Side-chain substitutions in a minibinder against an orphan protein

A proline juts from a loop of the target, an orphan protein, at a site where nonpolar side chains lie among charged ones on the neighbouring helices. A 77-residue minibinder meets this site with its first and third helices. Nothing here was measured: all structures and binding effects are computational predictions.

Target sequence: MELNELSIKLASFETEGANFESFLIANPGEQDVLQVIVDENDELPIFVTQTQEQLLCISYLFDEDEVKPELRNELNETLLRLNVPIPLSAFAKIDNKYAIFGALSVNSSLDDITHELVTLADNAIDALEAVTMYLND

Starting binder sequence: SNLTKREKGIEGLVKFFHGNAKRLVSPEKEEELEEFFGEQLEELLERKELSFLEILDELMQAYFDFMKNRFGIYLNQ

Co-folded model of the target and the binder:
């Protein structure tokens, strides 16, 4: 599904307890990105990109500079351990930011995509709570 | 806030595992999940002697055992 088509379908989609707003970010010579806001949570937007194989949904959590330096190794170990038991979402570092993301086949249904987006949004909130002791005051 | 950062972190870990468990079982099992995770949260909040990684390890082990024993779902190899 193309990102512009997804944007249109998200605008009219209703599931119980979920609303979507989206904005296509198109830059010449670069990959398009769809910014998605789930249930008006504009503090933790999800960025959707598409390759030939997948839709990649990314929510940025905090900068590396927000981490207490003495606890960074423990934070990284915690996130790596969480990647195994948590389906559909995984932690990563992208440049100097910590993120949580999910990847879907480009052939995924709208139901699968919206379920991923809602779940990723909830997991992003829960991740910030789970790791709050590692972050600067 | 009524909760310290450590206590919020423990709550966050439990919410993580609870939310993901809900994706692995049918909806009629939700009450069993709520009971299990509620008990885990109460217990772990009292374990002030443990580091946060030790909390994670205990929660992960209890969660893997619960999912296997109760639902036949294997989350660790």
């Amino acid at each position: 599904m193309e990102l512009n088509e997804l944007s249109i379908k998200l605008a009219s989609f209703e599931t119980e307890g979920a609303n979507f707003e989206s904005f296509l970010i198109a830059n010449p010579g670069e990959q398009d990105v769809l910014q998605v806001i789930v249930d008006e949570n504009d503090e933790l937007p999800i960025f959707v990109t598409q390759t030939q194989e997948q839709l990649l949904c990314i929510s940025y959590l905090f900068d590396e500079d927000e981490v207490k330096p003495e606890l960074r190794n423990e934070l990284n170990e915690t996130l790596l351990r969480l990647n195994v038991p948590i389906p559909l979402s995984a932690f990563a570092k992208i440049d100097n930011k910590y993120a949580i993301f999910g990847a879907l086949s480009v052939n995924s249904s709208l139901d699968d995509i919206t379920h991923e987006l809602v779940t990723l949004a909830d997991n992003a909130i829960d991740a910030l709570e789970a790791v709050t002791m590692y972050l600067n005051d | 806030s009524n909760l310290t950062k450590r206590e919020k972190g423990i709550e966050g870990l439990v919410k993580f595992f609870h939310g993901n468990a809900k994706r692995l079982v049918s909806p009629e099992k939700e009450e069993e999940l709520e009971e299990f995770f509620g008990e885990q949260l109460e217990e772990l909040l009292e374990r002030k002697e443990l580091s946060f990684l030790e909390i994670l390890d205990e929660l992960m082990q209890a969660y893997f055992d619960f999912m296997k024993n109760r639902f036949g779902i294997y989350l660790n190899q």

In the starting model, binder helix 1 runs from target Met133 past Asp126 to the loop containing that proline, Pro85. Helix 3 lies along target Glu74 to Arg81, with binder Asp57 forming a salt bridge to Arg81. Each round makes one substitution in the working design, meaning the best binder so far, and is judged against it.

Round 1 tests Leu53His in helix 3, where the leucine rests against target Glu74, Glu77 and Arg81. The variant underperforms in silico and is dropped. It yields no reliable binding pose, so its contacts cannot be read. A flat, polar ring may be a poor replacement for a leucine that fits against the carbon stems of these charged side chains.

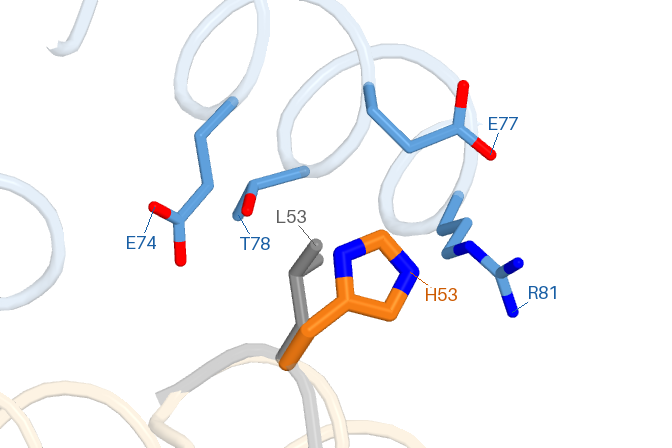
Leu53His near target Glu74, Glu77, Thr78 and Arg81, with the old side chain in gray, the new one in orange and target residues in blue. Each close-up shows one of several predicted models, with close polar atoms joined by dashes; the description keeps to bonds found in a majority of the models.

In round 2, Phe52Asn replaces a helix 3 ring that lies against target Met133 and Tyr134. Predicted affinity is essentially unchanged, and phenylalanine stays. Asparagine keeps Tyr134 but loses Met133, while binder Lys5 gains a hydrogen bond to the backbone of target Asn136. The phenyl ring appears dispensable, or its loss is offset elsewhere.

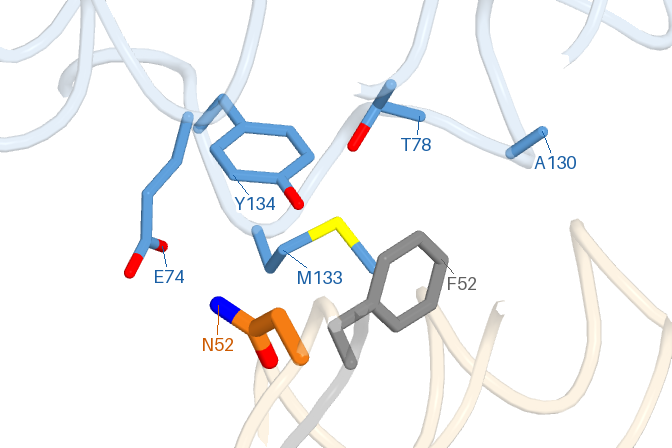
Phe52Asn with target Ala130, Met133 and Tyr134.

Round 3 introduces Leu56Glu, also in helix 3, at a leucine touching target Thr78 and Arg81. The variant performs about as well as the working design in silico and is not kept. Glutamate still leans on Thr78 and hydrogen-bonds to both Thr78 and Tyr134, but gives up Arg81. The new bonds may only repay the cost of taking a charged group out of water.

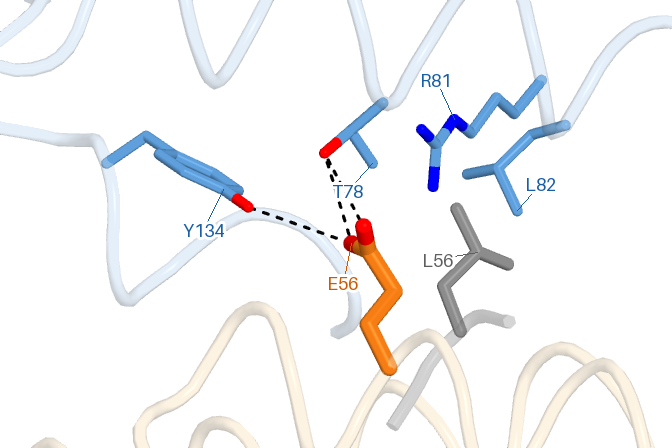
Leu56Glu among target Thr78, Arg81, Leu82 and Tyr134.

Phe64Tyr, in round 4, adds a hydroxyl to a helix 3 ring that only grazes target Pro85. The predicted stability of the complex holds steady, so Phe64 remains. Tyrosine sits more fully against Pro85, but helix 1 loses contact with target Leu82, Ala127 and Thr132. The local gain may be too small to matter, or may be cancelled by those losses.

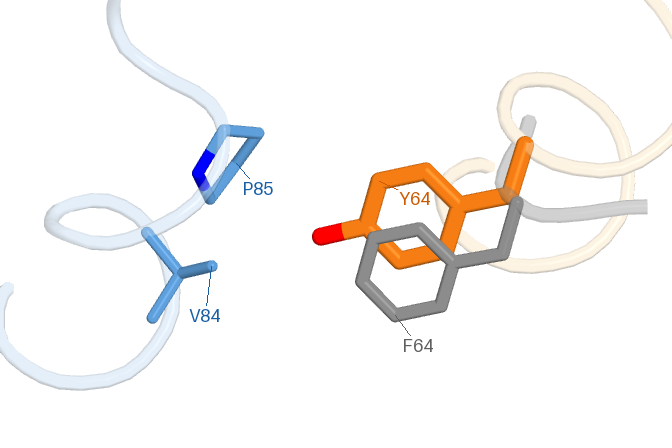
Phe64Tyr beside target Val84 and Pro85.

Round 5 turns to helix 1 with Gly9Trp. The glycine forms a backbone-to-backbone hydrogen bond with target Glu129. Predicted affinity neither rises nor falls appreciably, and glycine is retained. Tryptophan lies against target Met133 and binder Leu24 reaches target Pro87, but the backbone bond is lost, as is the contact of binder Leu13 with target Leu82. The helix seems to accommodate the large ring by trading some contacts for others.

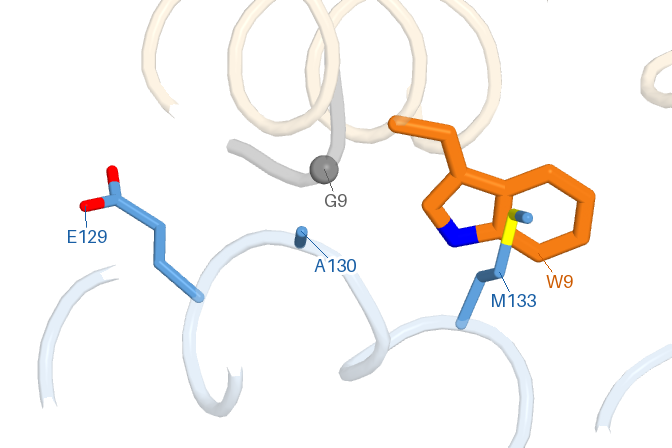
Gly9Trp near target Glu129, Ala130 and Met133.

In round 6, Phe52Leu puts an aliphatic side chain in place of the ring touching target Met133 and Tyr134. The result is a tie in silico, and the working design is unaltered. Leucine keeps Met133 and loses Tyr134, the reverse of asparagine. Neither contact, taken alone, appears essential.

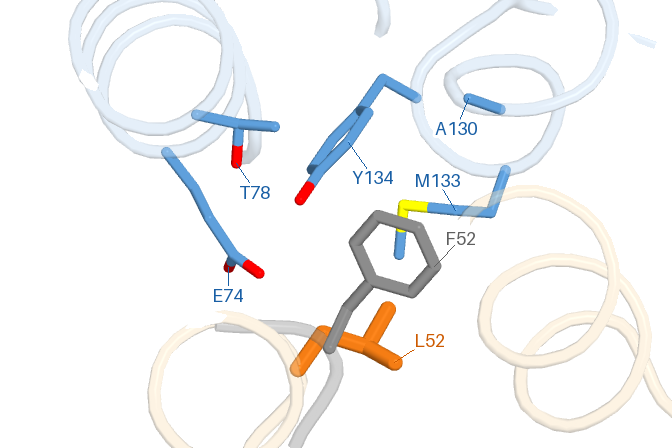
Phe52Leu with target Ala130, Met133 and Tyr134.

Round 7 removes a helix 1 side chain with Lys8Gly. The lysine only skims target Glu129, Ala130 and Thr132. No clear effect on the complex is predicted, and lysine stays. Glycine remains at the fringe of Glu129 and Thr132, which suggests that the lysine contributes little despite the acid nearby.

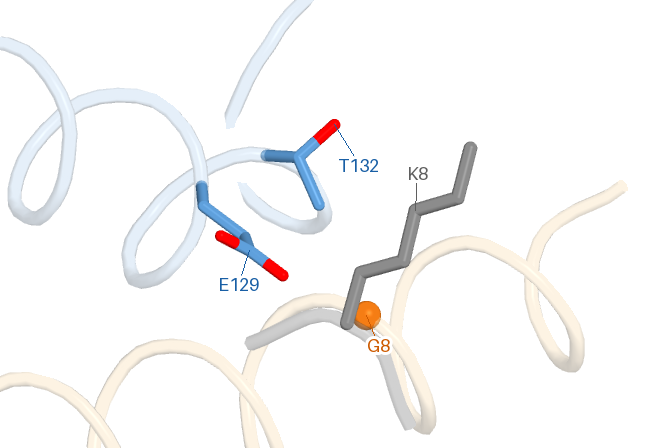
Lys8Gly near target Glu129 and Thr132.

Round 8 makes Phe16Ile in helix 1. This ring is surrounded by target Leu82, Ile86, Phe91, Asn123, Asp126, Ala127 and Ala130. Predicted affinity rises sharply, and Ile16 enters the working design. Isoleucine touches less of the target, keeping Leu82, Ile86 and Asp126, so the extent of contact does not explain the gain. One possibility is that the ring is too bulky for this hollow and that a compact, branched side chain lets the helix seat better.

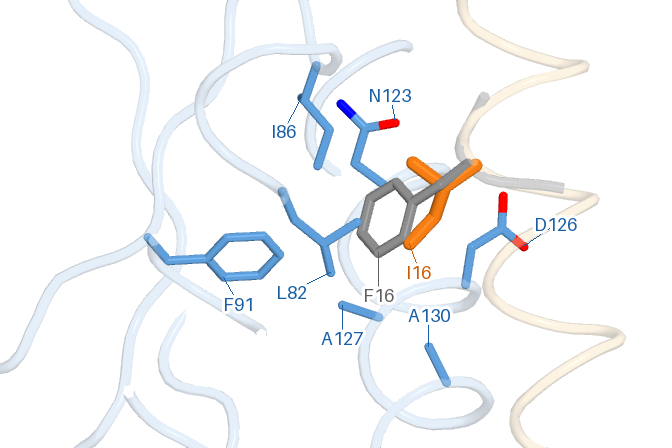
Phe16Ile amid target Leu82, Ile86, Phe91, Asn123, Asp126, Ala127 and Ala130.

Round 9 applies Phe52Tyr to the design carrying Ile16. The phenylalanine still contacts target Met133 and Tyr134. The substitution is predicted to stabilize the complex and is carried forward. Tyrosine preserves both contacts and adds a hydrogen bond to the backbone of target Ala130. That bond is the likely source of the gain, since asparagine and leucine, neither of which makes it, only matched phenylalanine in the earlier background.

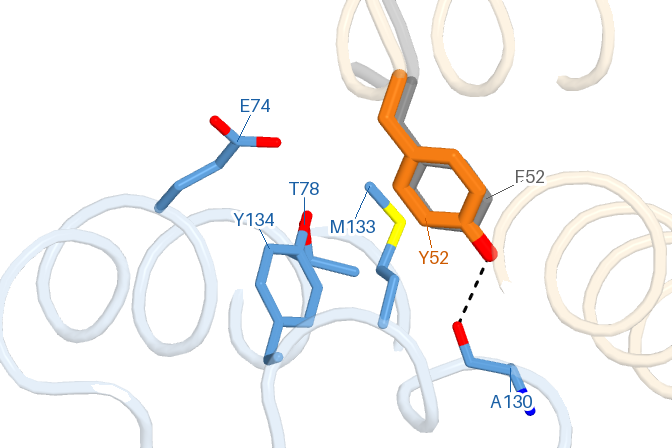
Phe52Tyr with target Ala130, Met133 and Tyr134.

In round 10, Arg23Met changes a helix 1 arginine that now lies along target Pro87 and Leu88 and hydrogen-bonds to His115. The variant outperforms the working design in silico, and Met23 joins Ile16 and Tyr52. Methionine gives up the hydrogen bond but nestles among Pro87, Leu88, His115 and Thr119. Binder Asn20 also gains a hydrogen bond to the backbone of target Pro85. A flexible, uncharged side chain probably suits this largely nonpolar patch better than a guanidinium group, which is costly to shield from water.

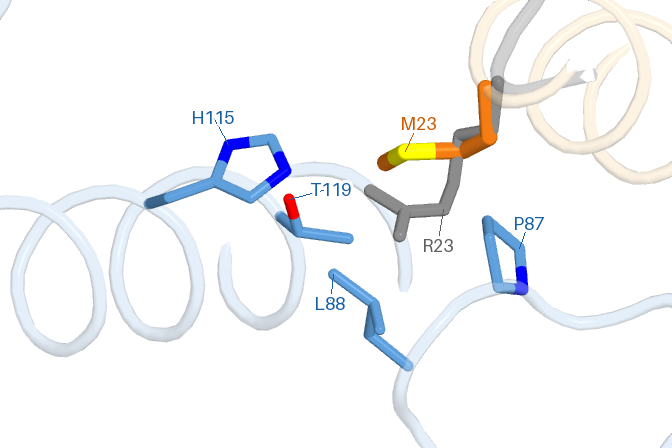
Arg23Met among target Pro87, Leu88, His115 and Thr119.

Round 11 examines Asn20Arg, one helical turn away. The asparagine touches target Pro85 as well as bonding to its backbone. Predicted affinity falls, so Asn20 is kept. Arginine stretches over Pro85 and Pro87 without making the hydrogen bond. Binder Ile16 loses its own contact with Pro85, and binder Met23 parts from target His115. The short amide seems to secure the loop in a way that the longer, charged side chain does not.

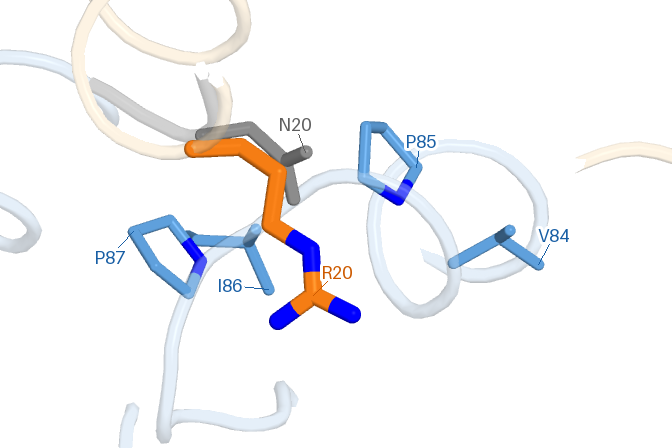
Asn20Arg along the target segment Val84, Pro85, Ile86 and Pro87.

Round 12 brings Leu53Tyr to a leucine now in contact with target Glu74, Glu77 and Thr78. This substitution is predicted to destabilize the complex and is set aside. Tyrosine touches Glu74, Glu77 and Arg81 and hydrogen-bonds to the latter two, but it leaves Thr78, and binder Met60 comes away from target Pro85. Together with histidine, this suggests that a polar aromatic ring fits poorly here, even when it finds hydrogen-bond partners.

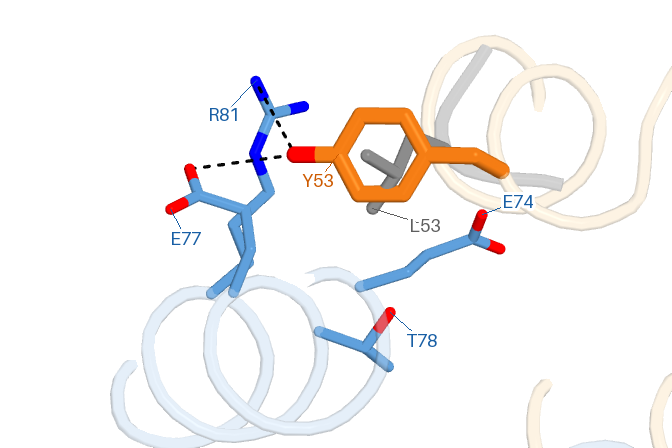
Leu53Tyr against target Glu74, Glu77, Thr78 and Arg81.

Phe17Val, in round 13, shrinks a helix 1 side chain that rests on target Pro85. The two designs are comparable in silico, and Phe17 stays. Valine still reaches Pro85, while binder Leu56 shifts from target Thr78 to Leu82. A small nonpolar group is apparently enough to cover this part of the proline.

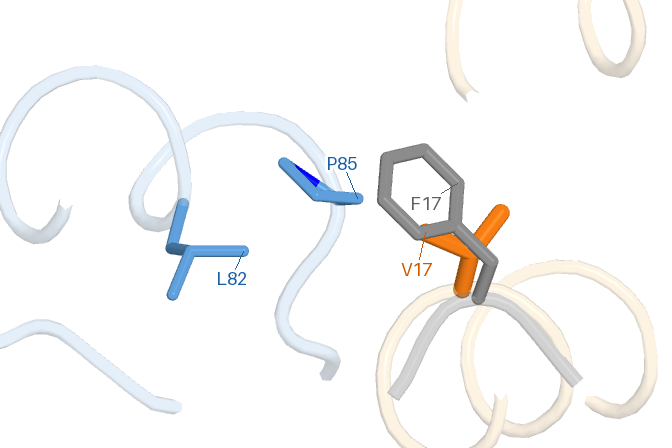
Phe17Val near target Leu82 and Pro85.

Round 14 tests Gly19Asp at a helix 1 glycine that makes only a glancing contact with target Pro87. The variant underperforms in silico and is discarded. Aspartate places a negative charge close to target Asp126. The bond from binder Asn20 to the target Pro85 backbone disappears, along with the contact between binder Met23 and target His115. Repulsion between the acids plausibly disturbs this end of the helix.

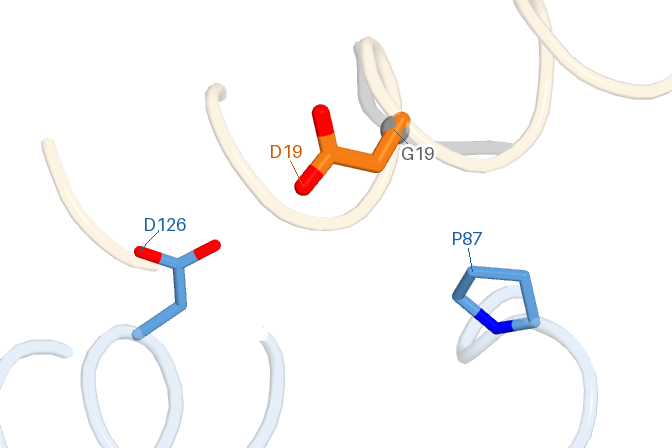
Gly19Asp with target Pro87 and Asp126.

In round 15, Phe17Tyr adds a hydroxyl to the ring lying on target Pro85. Predicted affinity stays level, and the substitution is not adopted. Tyrosine keeps the proline contact without finding a hydrogen-bond partner on the target, while binder Leu53 and Met60 lose target Thr78 and Pro85, respectively. All the side chains tried at position 17 touch the proline, which may be all that is required.

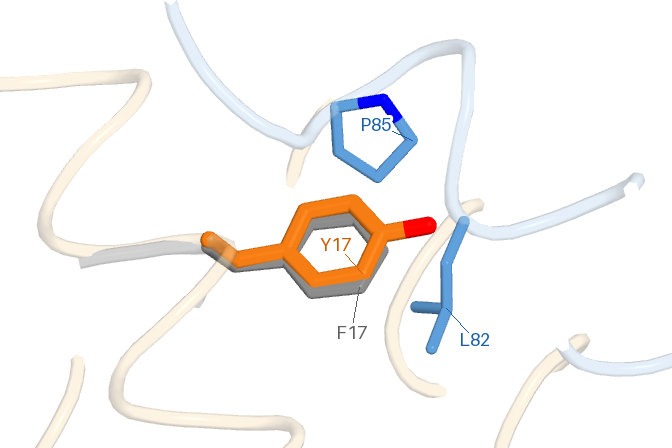
Phe17Tyr near target Leu82 and Pro85.

Round 16 makes Gly9Leu. In the current model the glycine sits at the edge of contact with target Glu129, Ala130, Thr132 and Met133. The substitution is predicted to destabilize the complex severely, and glycine remains. Leucine presses against Ala130 and Met133 and forms a backbone hydrogen bond with Glu129. However, binder Lys5 loses target Thr132, and further along the helix Ile16 loses its contact with target Pro85 and Asn20 its hydrogen bond. The leucine may lever the helix out of position. Size alone is not the explanation, because tryptophan was tolerated in the starting design, and the penalty may depend on side-chain shape or on the substitutions adopted since.

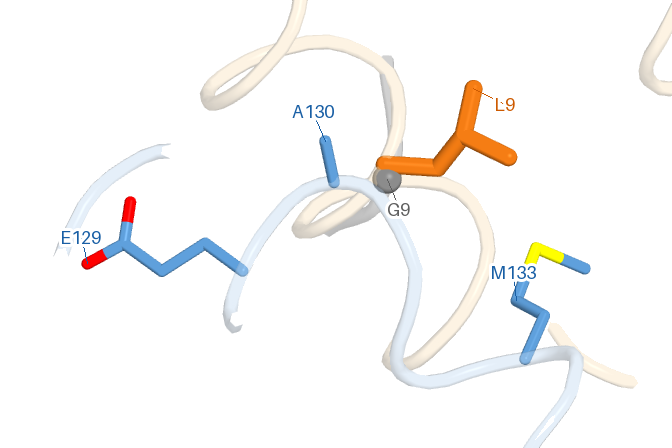
Gly9Leu near target Glu129, Ala130 and Met133.

Lys8Arg, in round 17, exchanges one basic side chain for another at a position that just brushes target Glu129 and Thr132. The variant is on a par with the working design in silico, so Lys8 stays. Arginine is equally peripheral and forms no salt bridge. As with glycine, the target seems indifferent to the change.

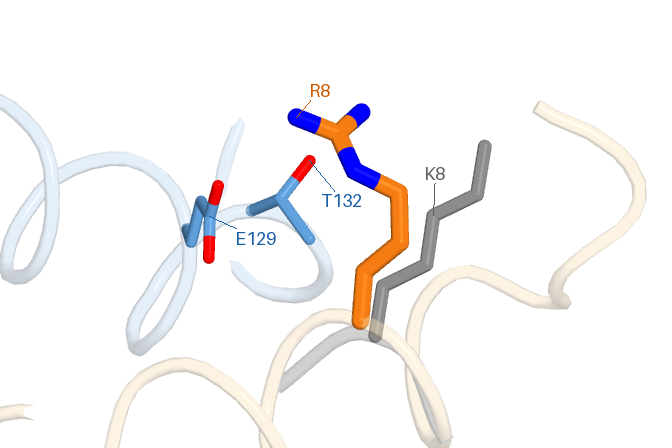
Lys8Arg near target Glu129 and Thr132.

Round 18 tests Leu56Ser at the leucine lying against target Thr78 and Arg81. Predicted affinity drops, and leucine is retained. Serine loses Thr78 and scarcely reaches Arg81, and a new hydrogen bond from binder Lys5 to the backbone of target Leu135 does not make up the difference. Because glutamate was tolerated earlier, the problem is more likely short reach than polarity.

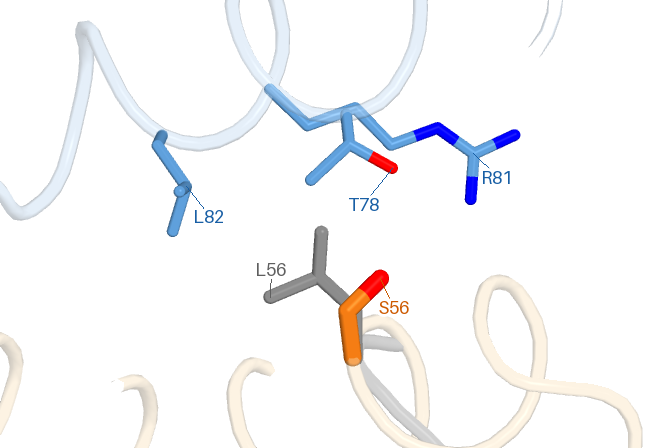
Leu56Ser beside target Thr78, Arg81 and Leu82.

In round 19, Leu53Ile moves the branch point of the side chain touching target Glu74, Glu77 and Thr78. The complex is predicted to be about as stable as before, and Leu53 is kept. Isoleucine holds Glu74 and Thr78 and exchanges Glu77 for Arg81. Unlike histidine and tyrosine, it preserves the aliphatic character and size that this position appears to prefer.

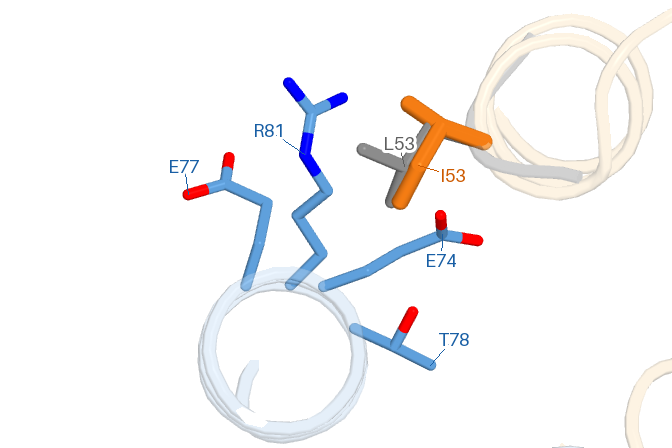
Leu53Ile against target Glu74, Glu77, Thr78 and Arg81.

The best design overall carries Phe16Ile, Phe52Tyr and Arg23Met. It outperforms the starting binder by a wide margin in silico, and its interface is modelled with confidence.

Final binder sequence: SNLTKREKGIEGLVKIFHGNAKMLVSPEKEEELEEFFGEQLEELLERKELSYLEILDELMQAYFDFMKNRFGIYLNQ

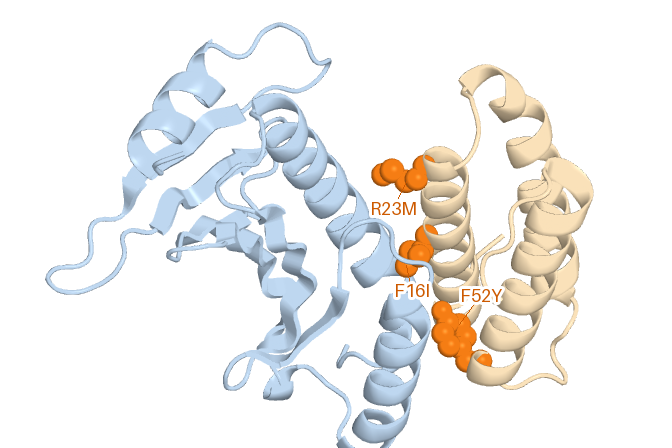
The whole final complex, with the target in pale blue, the binder in pale orange and the side chains that differ from the start as orange spheres.

On helix 1, the predictions favor a compact, branched hydrophobic residue at binder position 16, facing target Leu82, Pro85 and Ile86. They favor asparagine at 20, bonded to the Pro85 backbone, and methionine at 23, against target Pro87, Leu88, His115 and Thr119. On helix 3, they favor tyrosine at 52, which covers target Met133 and Tyr134 while bonding to the Ala130 backbone. Position 53 suits leucine or isoleucine, and position 56 appears to need enough length to reach target Thr78. Salt bridges from binder Lys5, Lys15 and Asp57 to target Asp137, Glu129 and Arg81, respectively, flank these contacts, although no round tests them.

Binder positions 8, 17 and 64 tolerate the substitutions tried. The predictions argue against phenylalanine at 16, arginine at 20 or 23, polar aromatic rings at 53, a side chain as short as serine at 56, an acid at 19 near target Asp126, and especially leucine in place of Gly9. Overall, they favor well-fitted nonpolar side chains supported by hydrogen bonds to the target backbone, and extra contacts bring no predicted benefit where they loosen the binder's hold on the Pro85 loop.